A leucine on a target strand, Leu for short, is the landmark of this site: it offers a binder both backbone hydrogen bonds and a hydrophobic side chain, with a helix lying alongside. The target is a bacterial polyketide cyclase, or possibly one domain of it, and the binder is an 83-residue minibinder.

Target sequence: MSQSEILNRYLSAKNAGNPDGVAACFTDDASVHDERNTHEGRAAIRAWSADAIKRYRLQSTLVELAAKDNILTAQIRVQGDFAGSPATLEHQFTLQDDLIRRLEIS

Starting binder: MEIRIRFDEDNDPEYHTAIADAIVAAVENGPQAFLDAGEDYEIVPSPPEPDPDEPGWYILRYTVKDGEERWVRVRLPVEVDED

A model of the two together, with the target as the first chain:
Amino acid sequence: MSQSEILNRYLSAKNAGNPDGVAACFTDDASVHDERNTHEGRAAIRAWSADAIKRYRLQSTLVELAAKDNILTAQIRVQGDFAGSPATLEHQFTLQDDLIRRLEIS
Amino acid sequence: MEIRIRFDEDNDPEYHTAIADAIVAAVENGPQAFLDAGEDYEIVPSPPEPDPDEPGWYILRYTVKDGEERWVRVRLPVEVDED
């Protein structure tokens, strides 16, 4: 099993509008950090994903991936109902036990 | 060991993560792992060729389920642990 399989599951669930599937990609104690907010735990991550999907109808495409050790750094083009779409944002995934322990979006 | 993969903007984005997973699998576990990881998508790769526009990068061509040929740019690990 490659370390990047979880990224495939994450983006597939996100693009399918499946916040339960998104949350399942994370460890119980995982966190998501974006520019302004931190979402800790699967329940908060599910809510974050559900809100973003509902509000913006997001579609995310992998543009570039750097894989080293347990860290995936992905450039992801996010397209949706927001000003400035599409935008390419860096997603840094820190993996633990084949799941996402920490996601940082900048 | 670091793998870098960059997709062309004109590629079919629905297969990007599957291709990335197959490439990572091949680097970690050899070329058969590429085929195993890509089996559900019927991904057929060509041997990597040096990218003339970006030194240190390679172009990997692939097809999916008899689809059109696509390209991905890959920077493979240059410092392999050779014991």

The structures and all effects on binding described here are computer predictions, with no laboratory measurement behind them.

That leucine is the target's Leu65. At the start, the binder's first strand pairs with the target's, Ile3 to Ala67, Ile5 to Leu65 and Phe7 to Val63. The binder's first helix meets target residues from Ser2 to Leu11, along with Leu62. Each trial alters the reference, meaning the best design so far.

Problem 1. Binder Ala18, in the first helix, grazes the target's Asn8, while Asp83 at the chain's end has no lasting contact. What does A18I/D83N do?

Solution. Computed binding goes up, and this becomes the reference. Ile18 still only brushes Asn8 and Asn83 stays free, but binder His16 now rests against target Leu62. The larger side chain may settle the helix, though neither replacement is tested alone.

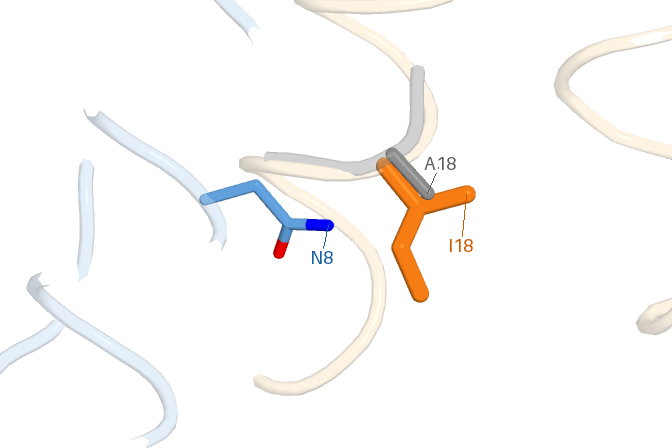
A18I beside target Asn8, with the old side chain in gray, the new one in orange and target residues in blue. Each close-up shows one of several predicted models, with close polar atoms joined by dashes; only those that persist from model to model count as bonds in the text.

Problem 2. Arg6, on the binder's first strand, lightly touches target Val63 and Glu64, and the loop residue Asp10 has no steady partner. How does R6G/D10N fare?

Solution. It ranks far worse, and the model cannot place it reliably. Glycine's flexibility may loosen the pairing strand, although Asn10 could share the blame.

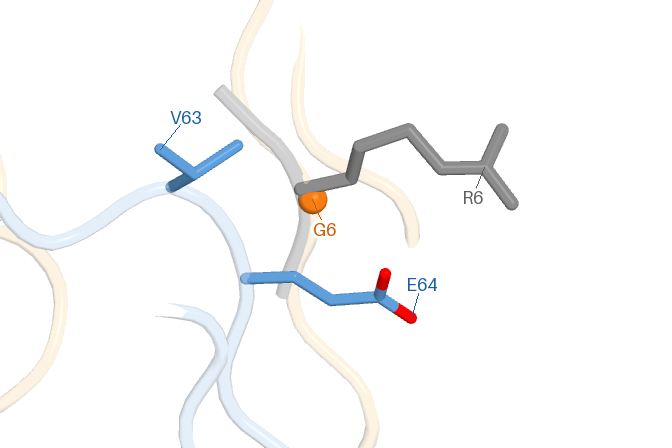
R6G with target Val63 and Glu64.

Problem 3. Binder Phe7 lies against target Leu62 and Val63 and shares a backbone hydrogen bond with the latter. Asp10 makes no regular contact. What follows from F7A/D10E?

Solution. A much weaker binder is expected, with no trustworthy bound structure. Alanine retains the backbone groups, so loss of the ring's hydrophobic bulk is a plausible cause, but Glu10 is not ruled out.

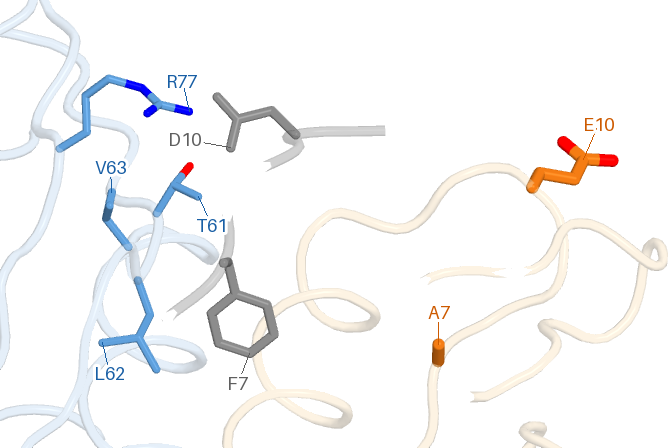
F7A/D10E laid onto the earlier design's pose, with target Thr61, Leu62, Val63 and Arg77.

Problem 4. Binder Arg6 skims target Val63 and Glu64. Glu28, in the first helix, touches target Ser2 and hydrogen-bonds to Gln3. What is the effect of R6L/E28V?

Solution. The pair is expected to reduce affinity. Leu6 leans on Glu64, but Val28 holds no contact, and binder Val24 loses Ser2. Both positions face polar residues, which probably suit the original charged side chains better.

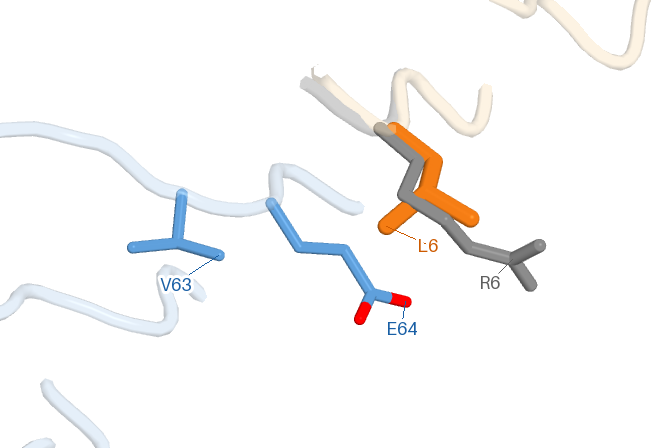
R6L with target Val63 and Glu64.

Problem 5. Asp36, in the binder's second helix, does not engage the target. Does D36N matter?

Solution. Computed binding is about the same, and the reference stays. Asn36 is equally uninvolved, so the charge here seems to matter little.

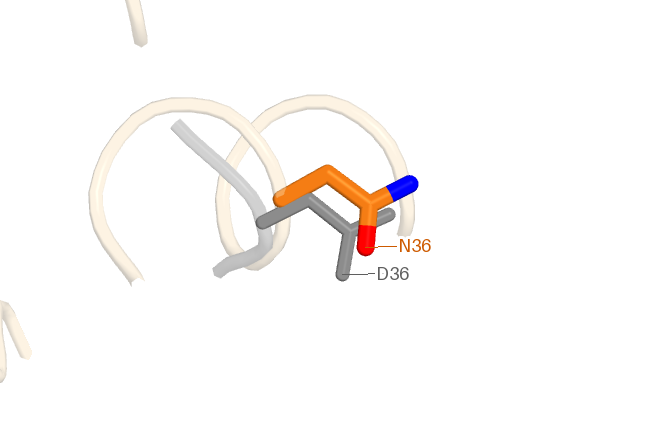
D36N, with no target residue near enough to draw.

Problem 6. Binder Ile5 touches target Leu65 and pairs with its backbone. Asp21, in the first helix, hydrogen-bonds to target Ser2, Ser4 and the backbone of Glu5, and also lies against Glu5. How does I5V/D21V compare?

Solution. It is expected to be a stronger binder and becomes the reference. Val5 keeps the backbone bond without the side-chain contact, and Val21 nestles against Ser4 and Glu5. Binder Thr17, Ala20 and Val24 gain target Leu7, Leu65 and Ala67, respectively. Thr17 gives up Leu62 and its hydrogen bond to Asn8, and Val24 leaves Ser2. Removing an acid beside Glu5 and trimming position 5 may let the helix seat better, but their shares cannot be separated.

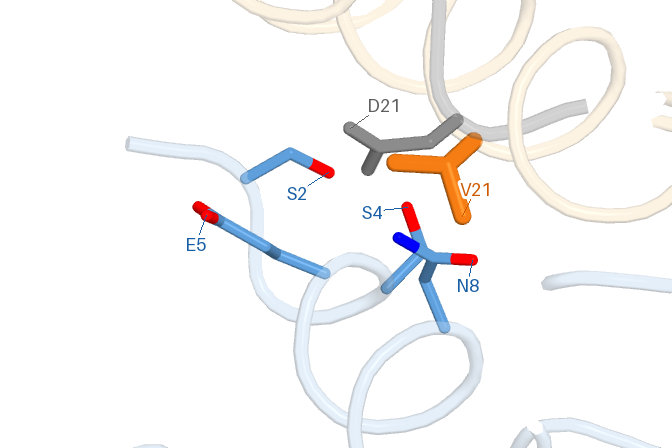
D21V with target Ser2, Ser4, Glu5 and Asn8.

Problem 7. Tyr62, on the binder's third strand, has no persistent contact with the target. What happens with Y62F?

Solution. Removing the hydroxyl is expected to enhance affinity, and the replacement is carried forward. Phe62 also stays off the target, while binder Arg4 gains contact with target Glu64. The contacts do not really explain the gain, which may arise within the binder's own fold.

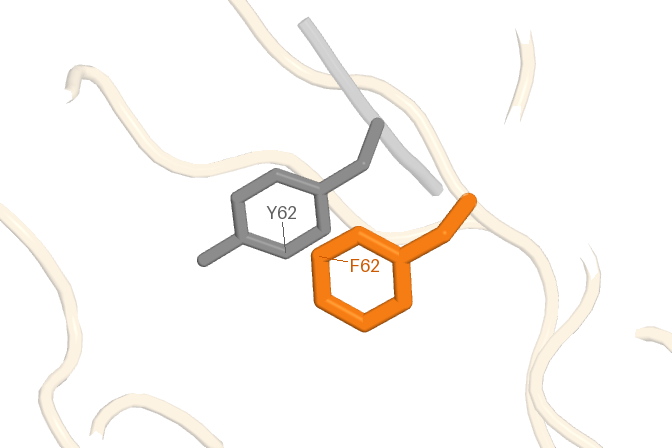
Y62F, with no target residue within drawing range.

Problem 8. Binder Phe7 pairs with the backbone of target Val63, and Thr17 sits against target Leu7, Asn8 and Leu11. Where does F7S/T17A rank?

Solution. It ranks far worse, with no dependable placement on the target. Both side chains shrink, plausibly removing support from strand and helix at once.

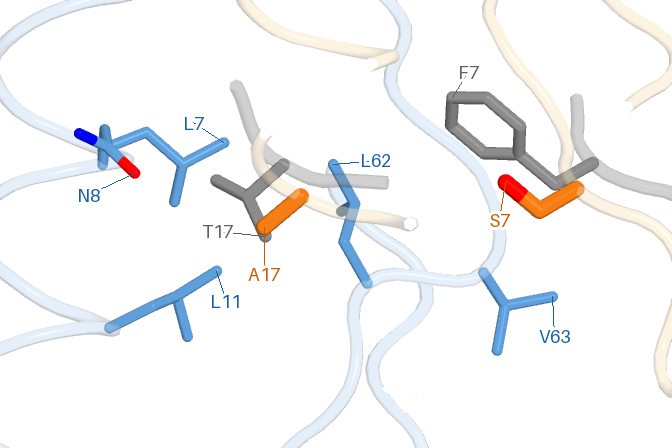
F7S/T17A with target Leu7, Asn8, Leu11, Leu62 and Val63.

Problem 9. Binder Val21 fits against target Ser4 and Glu5, and Glu28 now hydrogen-bonds to target Ser2. What comes of V21Y/E28V?

Solution. Computed binding goes down sharply. Tyr21 keeps only Glu5, and Val28 just grazes target Met1. Binder Tyr41 gains contact with Asn8, but Thr17 loses Leu11, Ile18 loses Asn8 and Ala20 loses Leu65. The large ring may push the helix out of place, compounding the lost hydrogen bond.

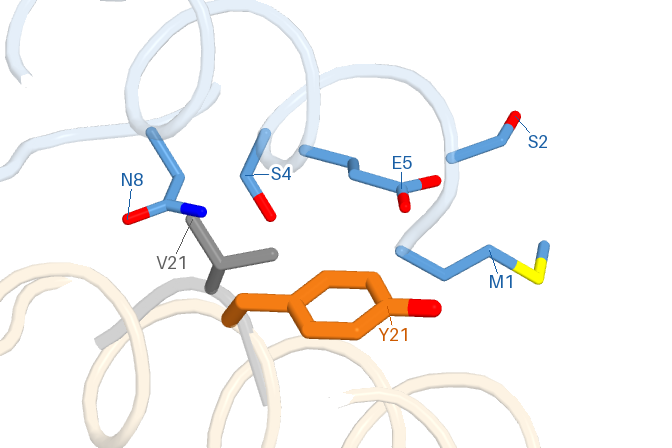
V21Y with target Met1, Ser2, Ser4, Glu5 and Asn8.

Problem 10. Ala37, in the binder's second helix, is in faint contact with target Glu5. How does A37V perform?

Solution. A weaker binder is expected. Val37 holds no contact, and binder Asp40 comes close to the like-charged Glu5. Binder Tyr41 settles against target Asn8 as Ile18 loses it. The branched side chain may shift the second helix into a less favorable position.

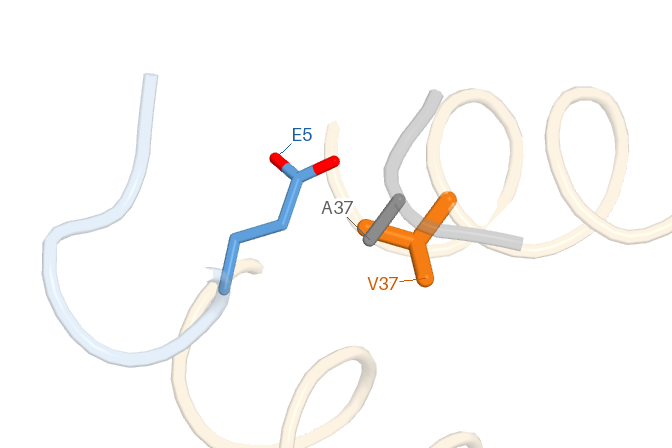
A37V with target Glu5.

Problem 11. In this reference, binder Arg6 forms a salt bridge with target Glu64, and the loop residue Pro13 rests on target Thr61. What does R6P/P13L bring?

Solution. It ranks far worse, and its bound position is uncertain. Proline cannot make the salt bridge and, lacking a backbone NH, tends to disrupt strands. Leu13 may also loosen the loop.

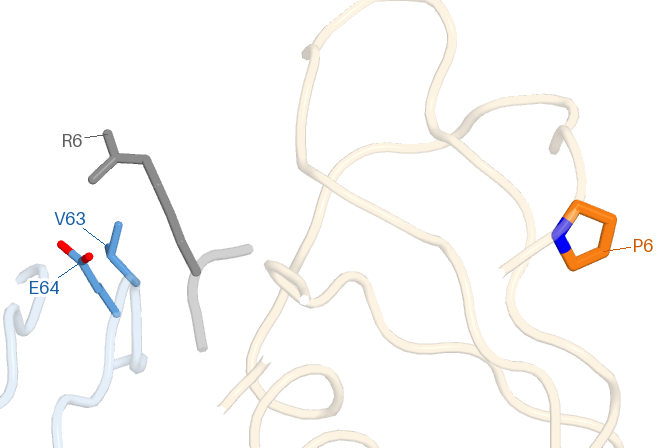
R6P laid onto the earlier design's pose, with target Val63 and Glu64.

Problem 12. Binder Ile18 now lies against target Asn8. What is expected of I18P?

Solution. Computed binding falls steeply. Pro18 hardly reaches Asn8, and although binder Tyr41 gains contact there, Ala20 parts from target Leu65. Proline probably distorts the helix that presents these side chains.

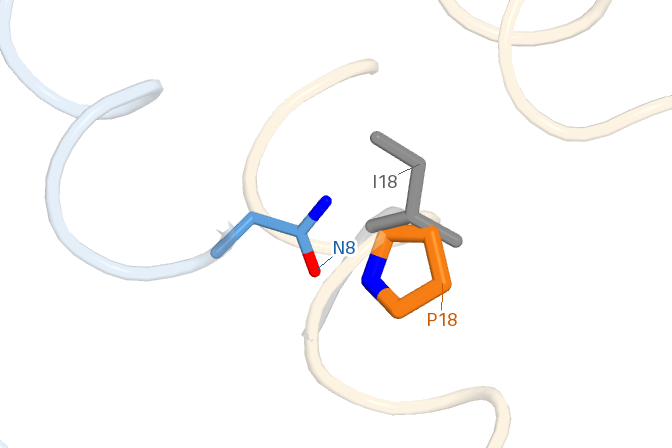
I18P with target Asn8.

Problem 13. Binder Arg4 also forms a salt bridge with target Glu64, while Glu28 hydrogen-bonds to target Ser2. How does R4M/E28W turn out?

Solution. It is expected to reduce affinity greatly. Met4 touches Glu64 without pairing charges, Trp28 spreads over target Gln3, Ser4, Ala67 and Leu72, and binder Ile18 loses Asn8. The added surface apparently cannot make up for the lost polar interactions.

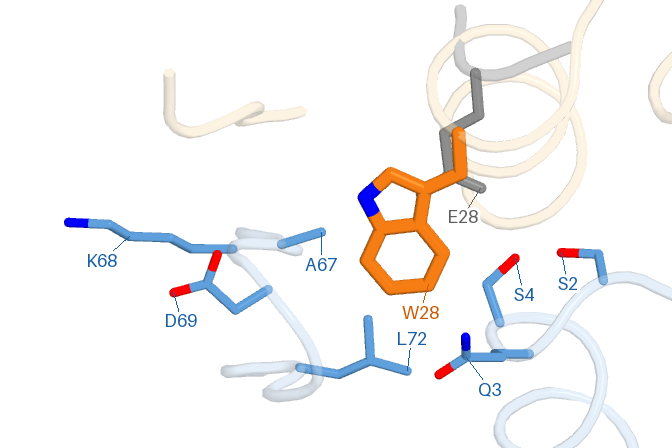
E28W with target Ser2, Gln3, Ser4, Ala67, Lys68, Asp69 and Leu72.

Problem 14. Binder His16 touches target Leu62 and hydrogen-bonds to its backbone, and Ile18 contacts target Asn8. What does H16R/I18E change?

Solution. This variant ranks far worse. Arg16 keeps both interactions and adds target Thr61, but approaches the positive target Arg77, while Glu18 only skims Asn8. Binder Phe7 gains Leu62, yet Arg4 slips from Glu64, Pro13 leaves Thr61 and Tyr41 loses a hydrogen bond to Asn8. Charge repulsion and the loss of a hydrophobic side chain could each contribute.

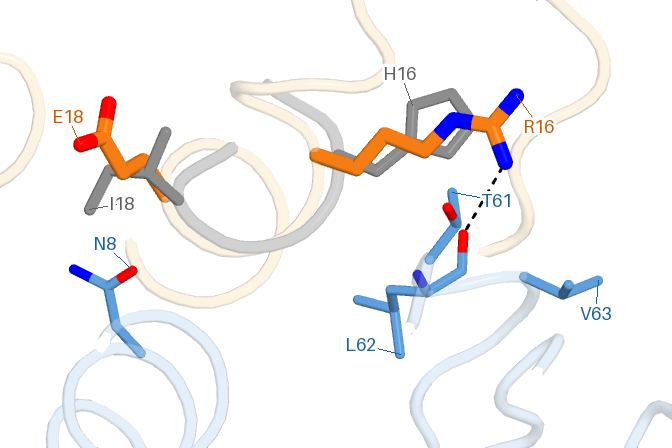
H16R/I18E with target Asn8, Thr61, Leu62 and Val63.

Problem 15. Binder Ile3 pairs with the backbone of target Ala67, and Ile18 meets target Asn8. What is the result of I3S/I18K?

Solution. A far weaker binder is expected, and no convincing complex emerges. Serine could make the same backbone bond, so the cause may be weaker support for the strand, the new charge at position 18, or both.

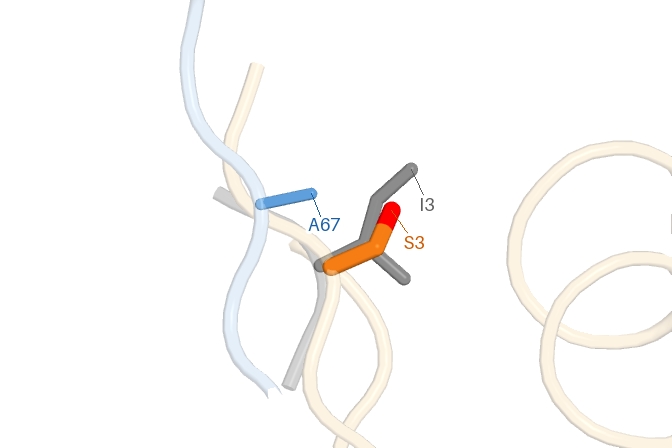
I3S with target Ala67.

Problem 16. In the binder's first helix, Ile18 touches target Asn8 and Ala20 touches target Leu65. How does I18F/A20K do?

Solution. Computed binding goes down a long way, and the model finds no secure placement. A long, charged lysine seems ill suited to a close hydrophobic contact, and the ring at position 18 may add crowding.

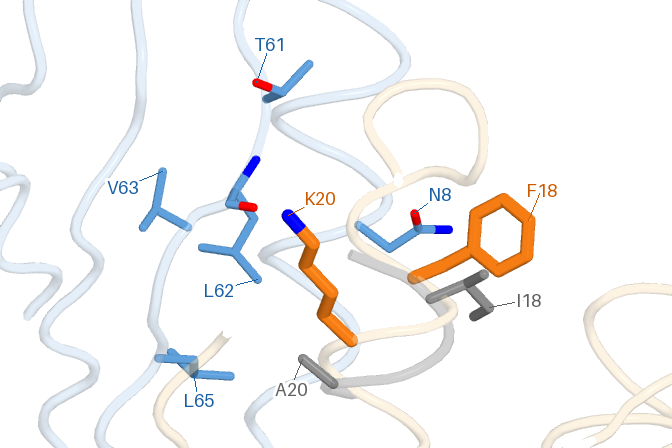
I18F/A20K laid onto the earlier design's pose, with target Asn8, Thr61, Leu62, Val63 and Leu65.

Problem 17. Binder Ala20 meets target Leu65 with just a methyl group. What does A20M do by itself?

Solution. It ranks far worse and again cannot be positioned with confidence. Since uncharged methionine fares badly too, lack of room is the likeliest explanation for both replacements at position 20.

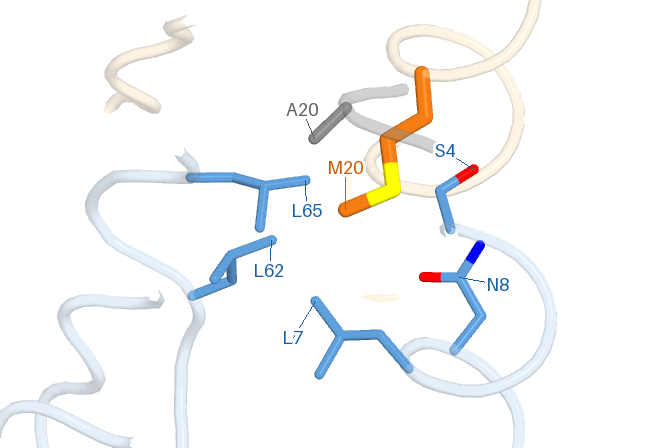
A20M with target Ser4, Leu7, Asn8, Leu62 and Leu65.

The best design overall is the reference from trial 7, carrying I5V/A18I/D21V/Y62F/D83N. It ranks far better than the start, and its interface is predicted with confidence.

Final binder: MEIRVRFDEDNDPEYHTIIAVAIVAAVENGPQAFLDAGEDYEIVPSPPEPDPDEPGWYILRFTVKDGEERWVRVRLPVEVDEN

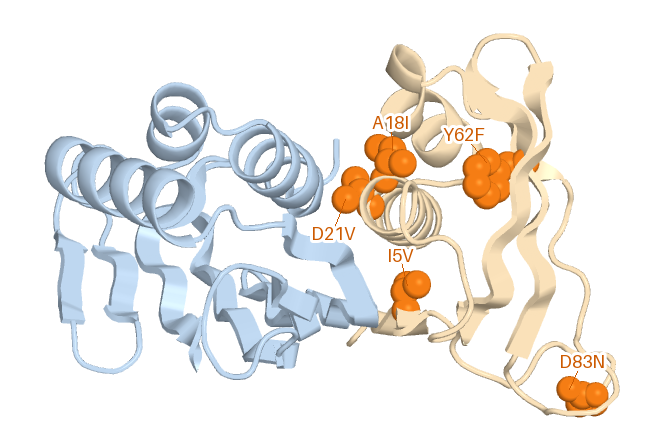
The final complex, with the target in pale blue, the binder in pale orange and side chains that differ from the start as orange spheres.

For this target, the predictions favor an intact binder strand whose Ile3, Val5 and Phe7 pair with target Ala67, Leu65 and Val63. Hydrophobic side chains at these positions, and arginines at 4 and 6 facing target Glu64, appear preferable, though all were tested alongside other replacements.

On the binder's first helix, they favor a close fit: Thr17 against target Leu7, Asn8 and Leu11, Ile18 at Asn8, a small Ala20 at Leu65, and compact, nonpolar Val21 and Val24 by Ser4. Polar residues complete the site, with binder His16 bonding to the backbone of target Leu62, Glu28 to Ser2 and Tyr41 to Asn8. Away from the interface, phenylalanine is preferred to tyrosine at binder position 62.

The predictions argue against glycine or proline in the pairing strand, proline within the first helix, extra bulk at binder positions 20, 21 or 37, hydrophobic substitutes for Glu28, and like charges near target Glu5 or Arg77.